The surface covered by this nanobody was a largely helical patch on a DNA alkylation repair protein from Actinomycetes. Alanines, leucines and a valine offered nonpolar packing there, interspersed with acidic side chains and bordered by loops.

Target sequence: MKKSPHAEELRLAWSADPDPVVASAGWALTTERVAKKPDGLDLAGLLDVIEAEMKDAPDRLQWAMNHCLAQIGIAHAEHRARAIDIGERLEVLKDYPTSPGCTSPFAPIWITEMVRRQGN

Starting nanobody: EVQLVESGGGVVQPGRSLRLSCAASGFTLHNKYMHWVRQAPGKGLEWIGWILVSIHQLYNPSLKSLVTISRDDSTNTLYLQMNSLRAEDTAIYYCARSPSRFSGRNFDYWGKGTLVTVSS

Predicted structure:
Amino acid sequence: MKKSPHAEELRLAWSADPDPVVASAGWALTTERVAKKPDGLDLAGLLDVIEAEMKDAPDRLQWAMNHCLAQIGIAHAEHRARAIDIGERLEVLKDYPTSPGCTSPFAPIWITEMVRRQGN
Amino acid sequence: EVQLVESGGGVVQPGRSLRLSCAASGFTLHNKYMHWVRQAPGKGLEWIGWILVSIHQLYNPSLKSLVTISRDDSTNTLYLQMNSLRAEDTAIYYCARSPSRFSGRNFDYWGKGTLVTVSS
């Protein structure tokens, strides 16, 4: 499908929407861009937003922001230490029950495990 | 001590542009929700918008095309750019800080305001 010339405008607007469902969709688009098209994306600024906003976010949005935090740490070595530090300080999903053989969604664990797997 | 000091108000002709400043001291703007709010004579408070870091912002839909909020972290200063000013934009303009966008309109610090009068 041909990308809309307004796709970035929508991503930014949705991420700030007062409705957590809309905001979570904006953050899902952001996570995709972090992984696939990071050129021009202010990764340090995204970490600033996550650090300021994620702990207090409603559940659905919080999950989407946590996923973005993990993706930044997984895909971008220059931001990995900070992404882990934010995760450790905010403790979002730290105690999420994780099945044997699955990786915790807790961002410090998620990042560390995915990076370890890539080194094999 | 936290202080917010607005400046740049005055008398301006209709159709002109004006940029207001809000100098912050006692804290850094970087990861704080910063708002602009205005009060026209005899009216209630009207929320203009907020910004968190340079990339995360939301505006009152009725004012979105007329205003831009920005900030300069090196000078710890918040800005409000207003374009195509009309008589109904006459108001006292305040900057304010909030701890979270999810806690409603819980502003913990306000400036004293700067008066903008739009008059021919």
């Amino acid at each position: 499908m041909k990308k809309s010339p307004h796709a970035e405008e929508l991503r930014l607007a949705w991420s700030a929407d007062p409705d957590p469902v809309v905001a979570s969709a904006g953050w899902a688009l952001t996570t995709e861009r972090v992984a696939k098209k990071p050129d021009g994306l202010d990764l340090a600024g995204l970490l600033d937003v996550i650090e300021a906003e994620m702990k207090d976010a409603p559940d659905r949005l919080q999950w989407a922001m946590n996923h973005c935090l993990a993706q930044i740490g997984i895909a971008h070595a220059e931001h990995r230490a900070r992404a882990i530090d934010i995760g450790e300080r905010l403790e979002v999903l730290k105690d999420y029950p994780t099945s044997p053989g699955c990786t915790s969604p807790f961002a410090p664990i998620w990042i560390t495990e995915m990076v370890r797997r890539q080194g094999n | 001590e936290v202080q917010l000091v607005e400046s740049g108000g005055g008398v301006v002709q209709p159709g002109r542009s004006l940029r207001l400043s809000c100098a912050a001291s006692g804290f850094t703007l970087h990861n704080k929700y910063m708002h602009w709010v205005r009060q026209a004579p005899g009216k209630g408070l009207e929320w203009i918008g907020w910004i968190l870091v340079s990339i995360h912002q939301l505006y009152n839909p009725s004012l979105k095309s007329l205003v831009t909020i920005s900030r300069d972290d090196s000078t710890n200063t918040l800005y409000l750019q207003m374009n195509s000013l009309r008589a109904e934009d006459t108001a006292i303009y305040y900057c304010a800080r909030s701890p979270s966008r999810f806690s409603g309109r819980n502003f913990d610090y306000w400036g004293k305001g700067t008066l903008v009068t739009v008059s021919s």

Residues are numbered sequentially along each chain, without an antibody numbering scheme. All structures were computed, and each verdict on binding is a prediction drawn from the modeled interface, not a measurement.

The site joined two stretches of the target, one running from Leu12 to Ala23 and the other from Asp42 to Leu61. The binder's first complementarity-determining loop, CDR1, lay against the second stretch, while CDR2 and CDR3 reached both. Each step mutated the best design so far, called the template, and was compared with it. All mutations were in the binder.

## Step 1: H56Y

His56 in CDR2 rested against target Ala16 and Val49 and hydrogen-bonded to Glu53. With H56Y included, the binder was predicted to fall far short of the template. No reliable pose emerged, so the tyrosine's contacts were unknown. Its hydroxyl can form hydrogen bonds but lies farther from the backbone than the histidine nitrogens, which may have been a poor match for Glu53.

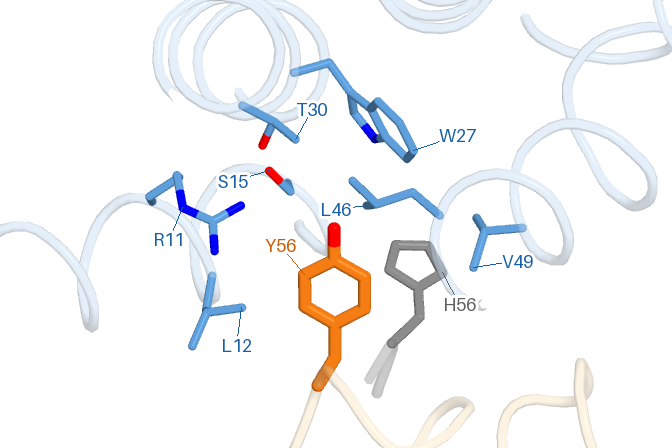
H56Y near target Leu12, Ser15, Trp27 and Val49, with the old side chain in gray, the new one in orange and target residues in blue. These views use one predicted model apiece and draw its polar contacts as dashes; some don't hold up in repeat predictions, and the text doesn't count them.

## Step 2: L52F+L58R

Two CDR2 leucines were changed together: Leu52, which touched target Ala52, and Leu58, which touched target Ala16. As modeled, L52F+L58R was a large loss for binding, and the nanobody could not be placed with confidence. The phenyl ring might have crowded its site, or the charged arginine might have made a poor partner for an alanine methyl group; the two effects could not be separated.

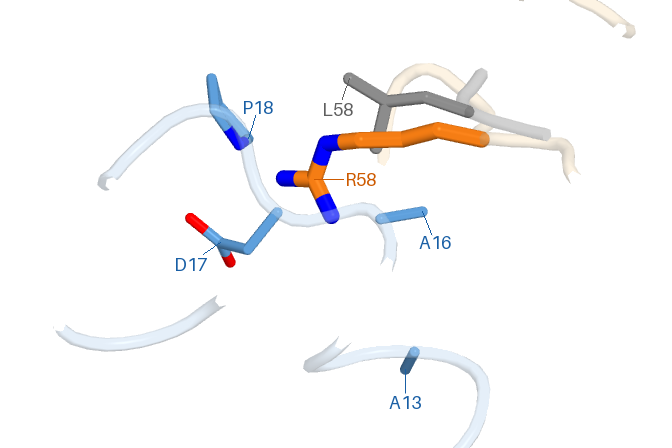
L58R beside target Ala13, Ala16, Asp17 and Pro18.

## Step 3: H56M+F102Y

This step altered His56, a partner of target Glu53, and Phe102 in CDR3, which lay against target Glu53, Asp56, Ala57, Pro58 and Leu61. For the H56M+F102Y variant, predicted binding deteriorated sharply, leaving no dependable complex. Methionine cannot reproduce histidine's hydrogen bond, and tyrosine brings a hydroxyl to a partly nonpolar site. Either could have been responsible.

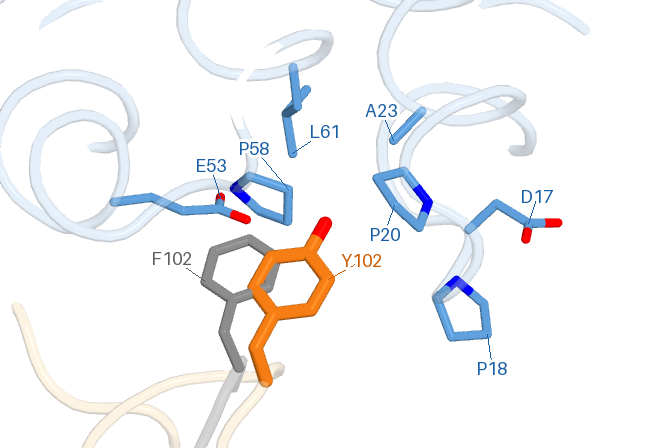
F102Y among target Pro18, Ala23, Glu53, Pro58 and Leu61.

## Step 4: H56W

Tryptophan replaced the histidine that sat among target Ala16, Val49 and Glu53. As long as it carried H56W, the binder was expected to underperform the template by a wide margin. Its placement was uncertain. Indole retains a ring NH donor, so the result suggested that a donor was not enough without the appropriate size and geometry.

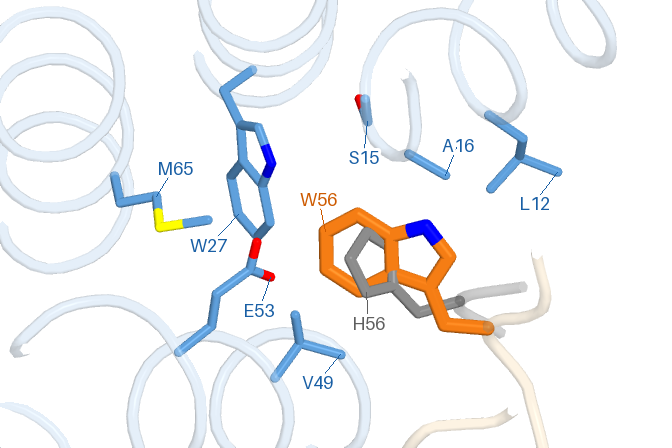
H56W with target Ala16, Trp27, Val49 and Glu53.

## Step 5: V53H

Val53 of CDR2 leaned on target Asp48. By the computed comparison, V53H was a major loss for binding, and no trustworthy pose was found. Although histidine might seem a natural partner for a carboxylate, the compact, branched valine may have fitted the space or supported the loop better.

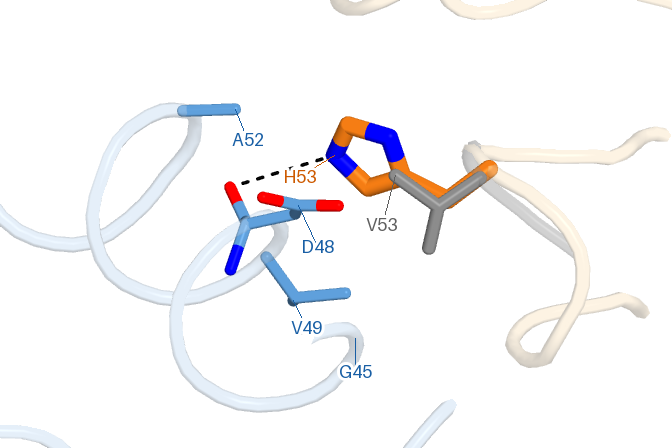
V53H next to target Gly45, Asp48, Val49 and Ala52.

## Step 6: R101S

Arg101 in CDR3 hydrogen-bonded to the backbone of target Ser15, Ala16 and Asp17, packed against Ala16 and Glu53, and formed a salt bridge with Glu53. For the R101S variant, modeled binding weakened greatly, with no well-defined pose. Serine is short and neutral, so the mutation probably removed a link between the two stretches of the site.

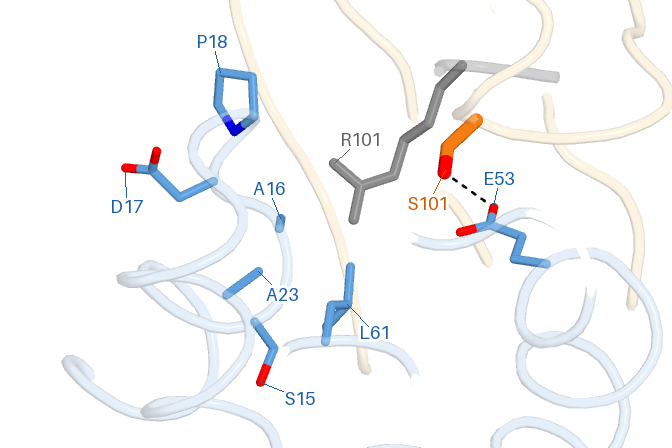
R101S with target Ser15, Ala16, Asp17 and Glu53.

## Step 7: N31W+R101K

Asn31 in CDR1 touched target Ala52, while Arg101 spanned from the target backbone around Ala16 to Glu53. With N31W+R101K present, the binder was predicted to trail far behind the template. No contacts could be assigned securely. Lysine keeps the positive charge but lacks the flat guanidinium group that donates hydrogen bonds in several directions. That was a plausible cause, although the bulky tryptophan could also have contributed.

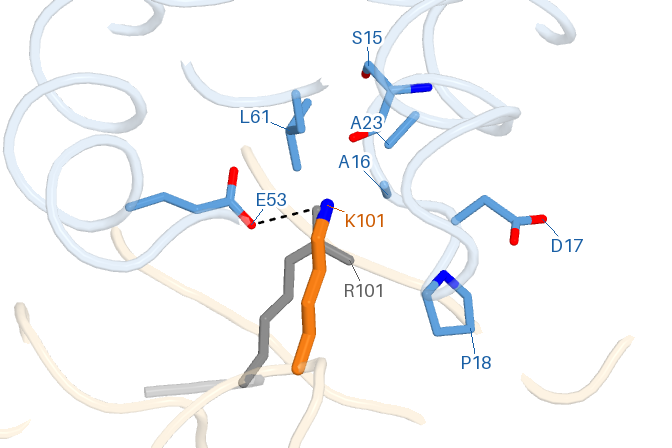
R101K near target Ser15, Ala16, Asp17 and Glu53.

## Step 8: R101N

Arg101, with its backbone hydrogen bonds and salt bridge, was next exchanged for asparagine. On the predicted evidence, R101N was a severe loss for binding, and the binding mode was unresolved. An amide can donate hydrogen bonds, but it presumably lacked the reach and charge to engage both the target backbone and Glu53.

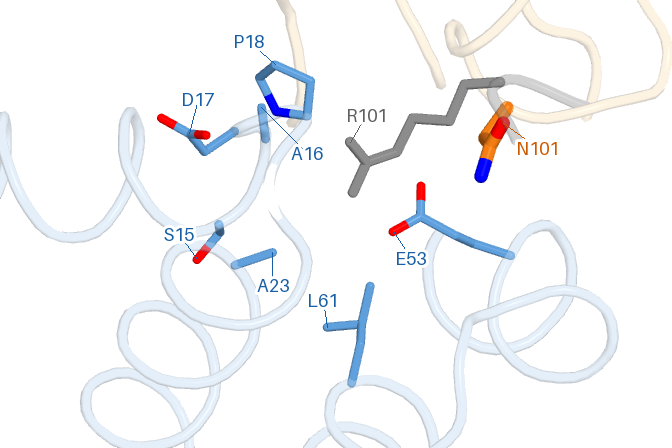
R101N, with the variant laid onto the template's pose, beside target Ser15, Ala16, Asp17 and Glu53.

## Step 9: H56Y+R105G

His56, which contacted target Ala16, Val49 and Glu53, was mutated along with Arg105, a CDR3 residue with no consistent target contact. For the H56Y+R105G variant, computed binding deteriorated markedly, and no convincing pose remained. Because H56Y alone had done likewise, the tyrosine seemed a sufficient explanation. R105G did not rescue it, and its own effect was unknown.

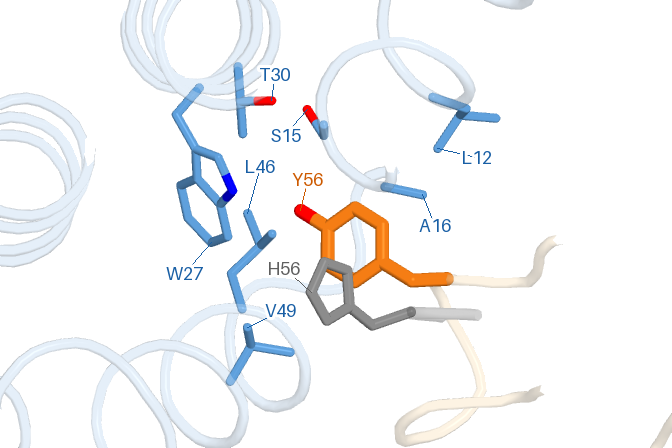
H56Y among target Leu12, Ala16, Trp27 and Val49.

## Step 10: H56F

Phenylalanine took the place of the histidine hydrogen-bonded to target Glu53. A binder containing H56F was expected to perform far worse than the template, and it had no reliable placement. Phenylalanine offers a flat ring without polar atoms. Together with the tyrosine and tryptophan results, this implied that the position needed histidine's small, polar ring more than aromatic character as such.

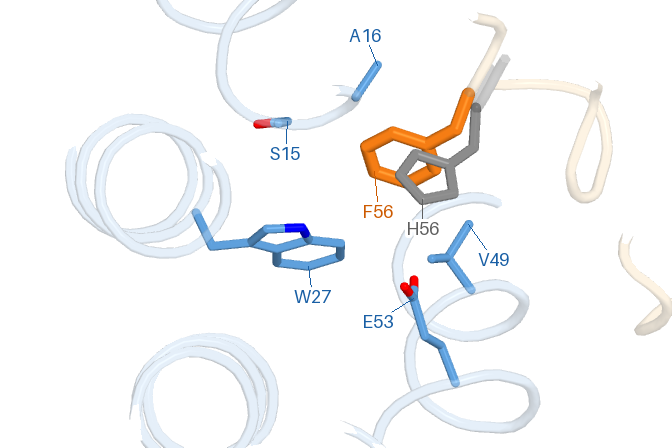
H56F with target Ser15, Ala16, Trp27, Val49 and Glu53.

## Step 11: L58Y+S100D

Leu58 met target Ala16, and Ser100 in CDR3 only grazed target Asp56. As modeled, L58Y+S100D was a gain for binding, and this variant became the template.

Tyr58 kept the contact with target Ala16 and extended across Asp17 and Pro18, whereas Asp100 sat close to the like charge of target Asp56. Elsewhere, binder His56 gained packing against Glu53, and binder His30 lost its packing against Asp48. Aromatic rings often stack well on proline, so the tyrosine's broader coverage probably outweighed some repulsion, although neither mutation was tested alone.

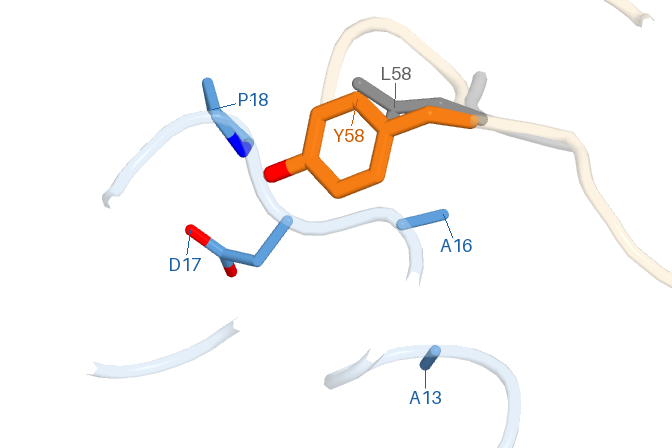
L58Y beside target Ala13, Ala16, Asp17 and Pro18.

## Step 12: I55L+D100Y

In the new template, Ile55 of CDR2 lay on target Gly45 and Leu46, and Asp100 was near target Asp56. For the I55L+D100Y variant, predicted binding fell steeply, with no secure pose, despite removal of the like-charge pairing. Tyrosine may have been too large at position 100, or leucine's different branching may have spoiled the fit at position 55.

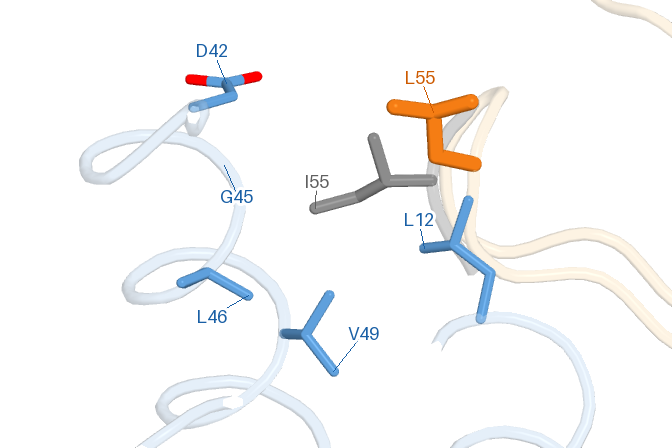
I55L with target Leu12, Asp42, Gly45, Leu46 and Val49.

## Step 13: I55F

Ile55, still against target Gly45 and Leu46, was now mutated alone. With I55F included, the nanobody was predicted to outbind the template, and the mutation was carried forward.

Phe55 retained both contacts and also reached target Leu12, Asp42 and Val49, while binder Asn31 lost its packing against target Ala52. Glycine leaves an open spot on a helix surface, and the broad phenyl ring probably covered that spot and the neighboring aliphatic side chains more fully than isoleucine had.

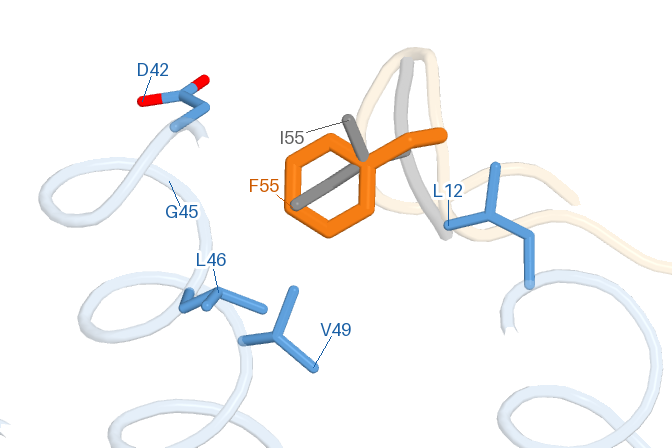
I55F with target Leu12, Asp42, Gly45, Leu46 and Val49.

## Step 14: Y33N+R101K

Tyr33 in CDR1 hydrogen-bonded to target Glu53, and Arg101 held the same glutamate as well as the backbone from Ser15 to Asp17. Judged by the computation, Y33N+R101K was a heavy loss for binding. The complex could not be modeled with confidence. Shortening two partners of Glu53 probably disrupted the polar network around it, but the share of each mutation was undetermined.

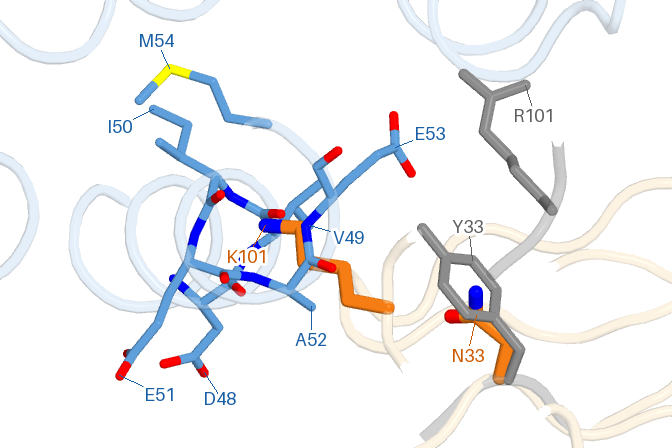
Y33N+R101K, with the variant laid onto the template's pose, alongside target Asp48 through Met54.

## Step 15: Y33G+F55R

Tyr33 supplied a hydrogen bond to target Glu53, and Phe55 covered the patch around target Leu12, Leu46 and Val49. For the Y33G+F55R variant, binding was predicted to deteriorate greatly. The nanobody adopted a different pose, in which neither Gly33 nor Arg55 kept a stable contact with the target. Losing the hydrogen bond while placing a charge on a mostly nonpolar patch may have made the original arrangement unfavorable.

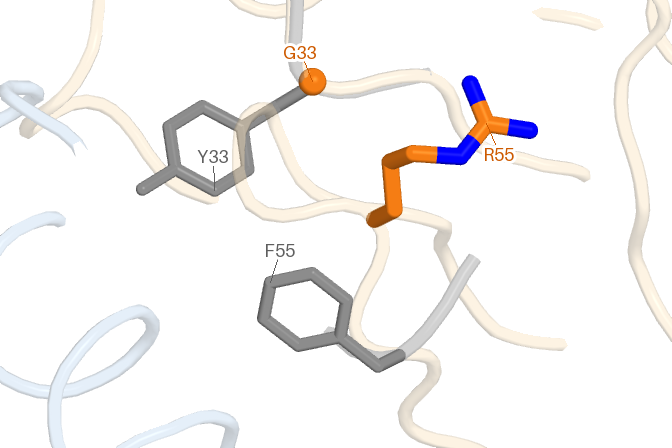
Y33G+F55R, with the template binder laid onto the new pose and no target residue near enough to be drawn.

## Step 16: N31G+D100S

In the current template, Asn31 rested on target Asp48 and hydrogen-bonded to its backbone, while Asp100 remained near target Asp56. With N31G+D100S in place, the binder was expected to outbind the template, and both mutations were kept.

Gly31 only brushed target Ala52, and the restored Ser100 packed against target Asp56. Binder His56 lost its packing against Glu53, as did Phe102 against target Asp56. Relief of charge repulsion was a likely reason for the gain. Glycine might also have eased the CDR1 conformation, but its contacts showed no clear benefit, and neither mutation was isolated.

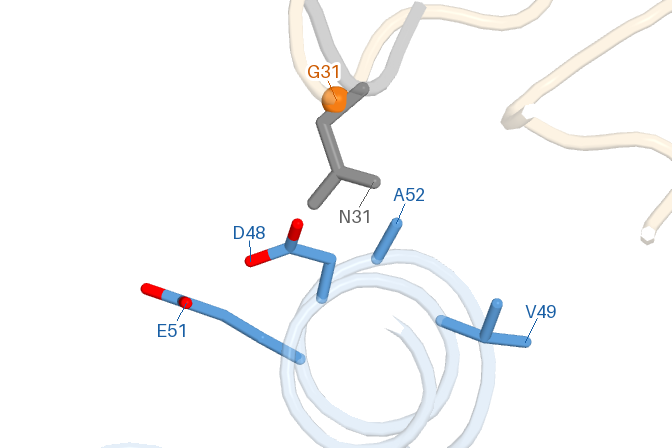
N31G beside target Asp48, Val49, Glu51 and Ala52.

## The resulting design

The variant from step 16 ranked highest overall. It differed from the start by N31G+I55F+L58Y, had a confidently modeled interface, and was predicted to bind far better.

Final nanobody: EVQLVESGGGVVQPGRSLRLSCAASGFTLHGKYMHWVRQAPGKGLEWIGWILVSFHQYYNPSLKSLVTISRDDSTNTLYLQMNSLRAEDTAIYYCARSPSRFSGRNFDYWGKGTLVTVSS

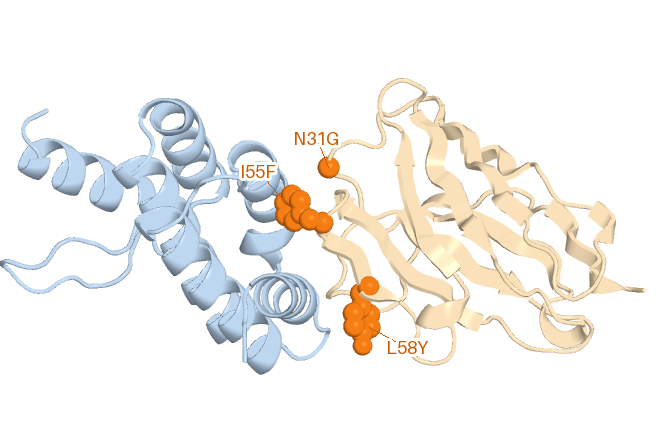
The whole final complex, with the target in pale blue, the binder in pale orange and the side chains that differ from the start as orange spheres.

## What the target favored

The predictions favored a polar core in which binder Tyr33, His56 and Arg101 converged on target Glu53, with the arginine also holding the target backbone from Ser15 to Asp17. The evidence was strongest for histidine at 56 and arginine at 101, where single mutations caused large predicted losses. Tyr33 was changed only alongside other residues.

Around that core, the predictions favored aromatic side chains on nonpolar surfaces: Phe55 over target Leu12, Gly45, Leu46 and Val49, Tyr58 across target Ala16 to Pro18, and Phe102 against target Ala57, Pro58 and Leu61. Of these, only Phe55 had its benefit isolated. Binder Trp50 and Leu52 added packing, and His30 hydrogen-bonded to target Asp48. The best design also had small, neutral residues at positions 31 and 100.

The predictions argued against larger rings at binder position 56, short neutral side chains at 101, and histidine in place of Val53. Less directly, paired mutations cautioned against lysine at 101, arginine at 55 or 58, a shortened side chain at 33, and a bulky or acidic residue at 100, beside target Asp56.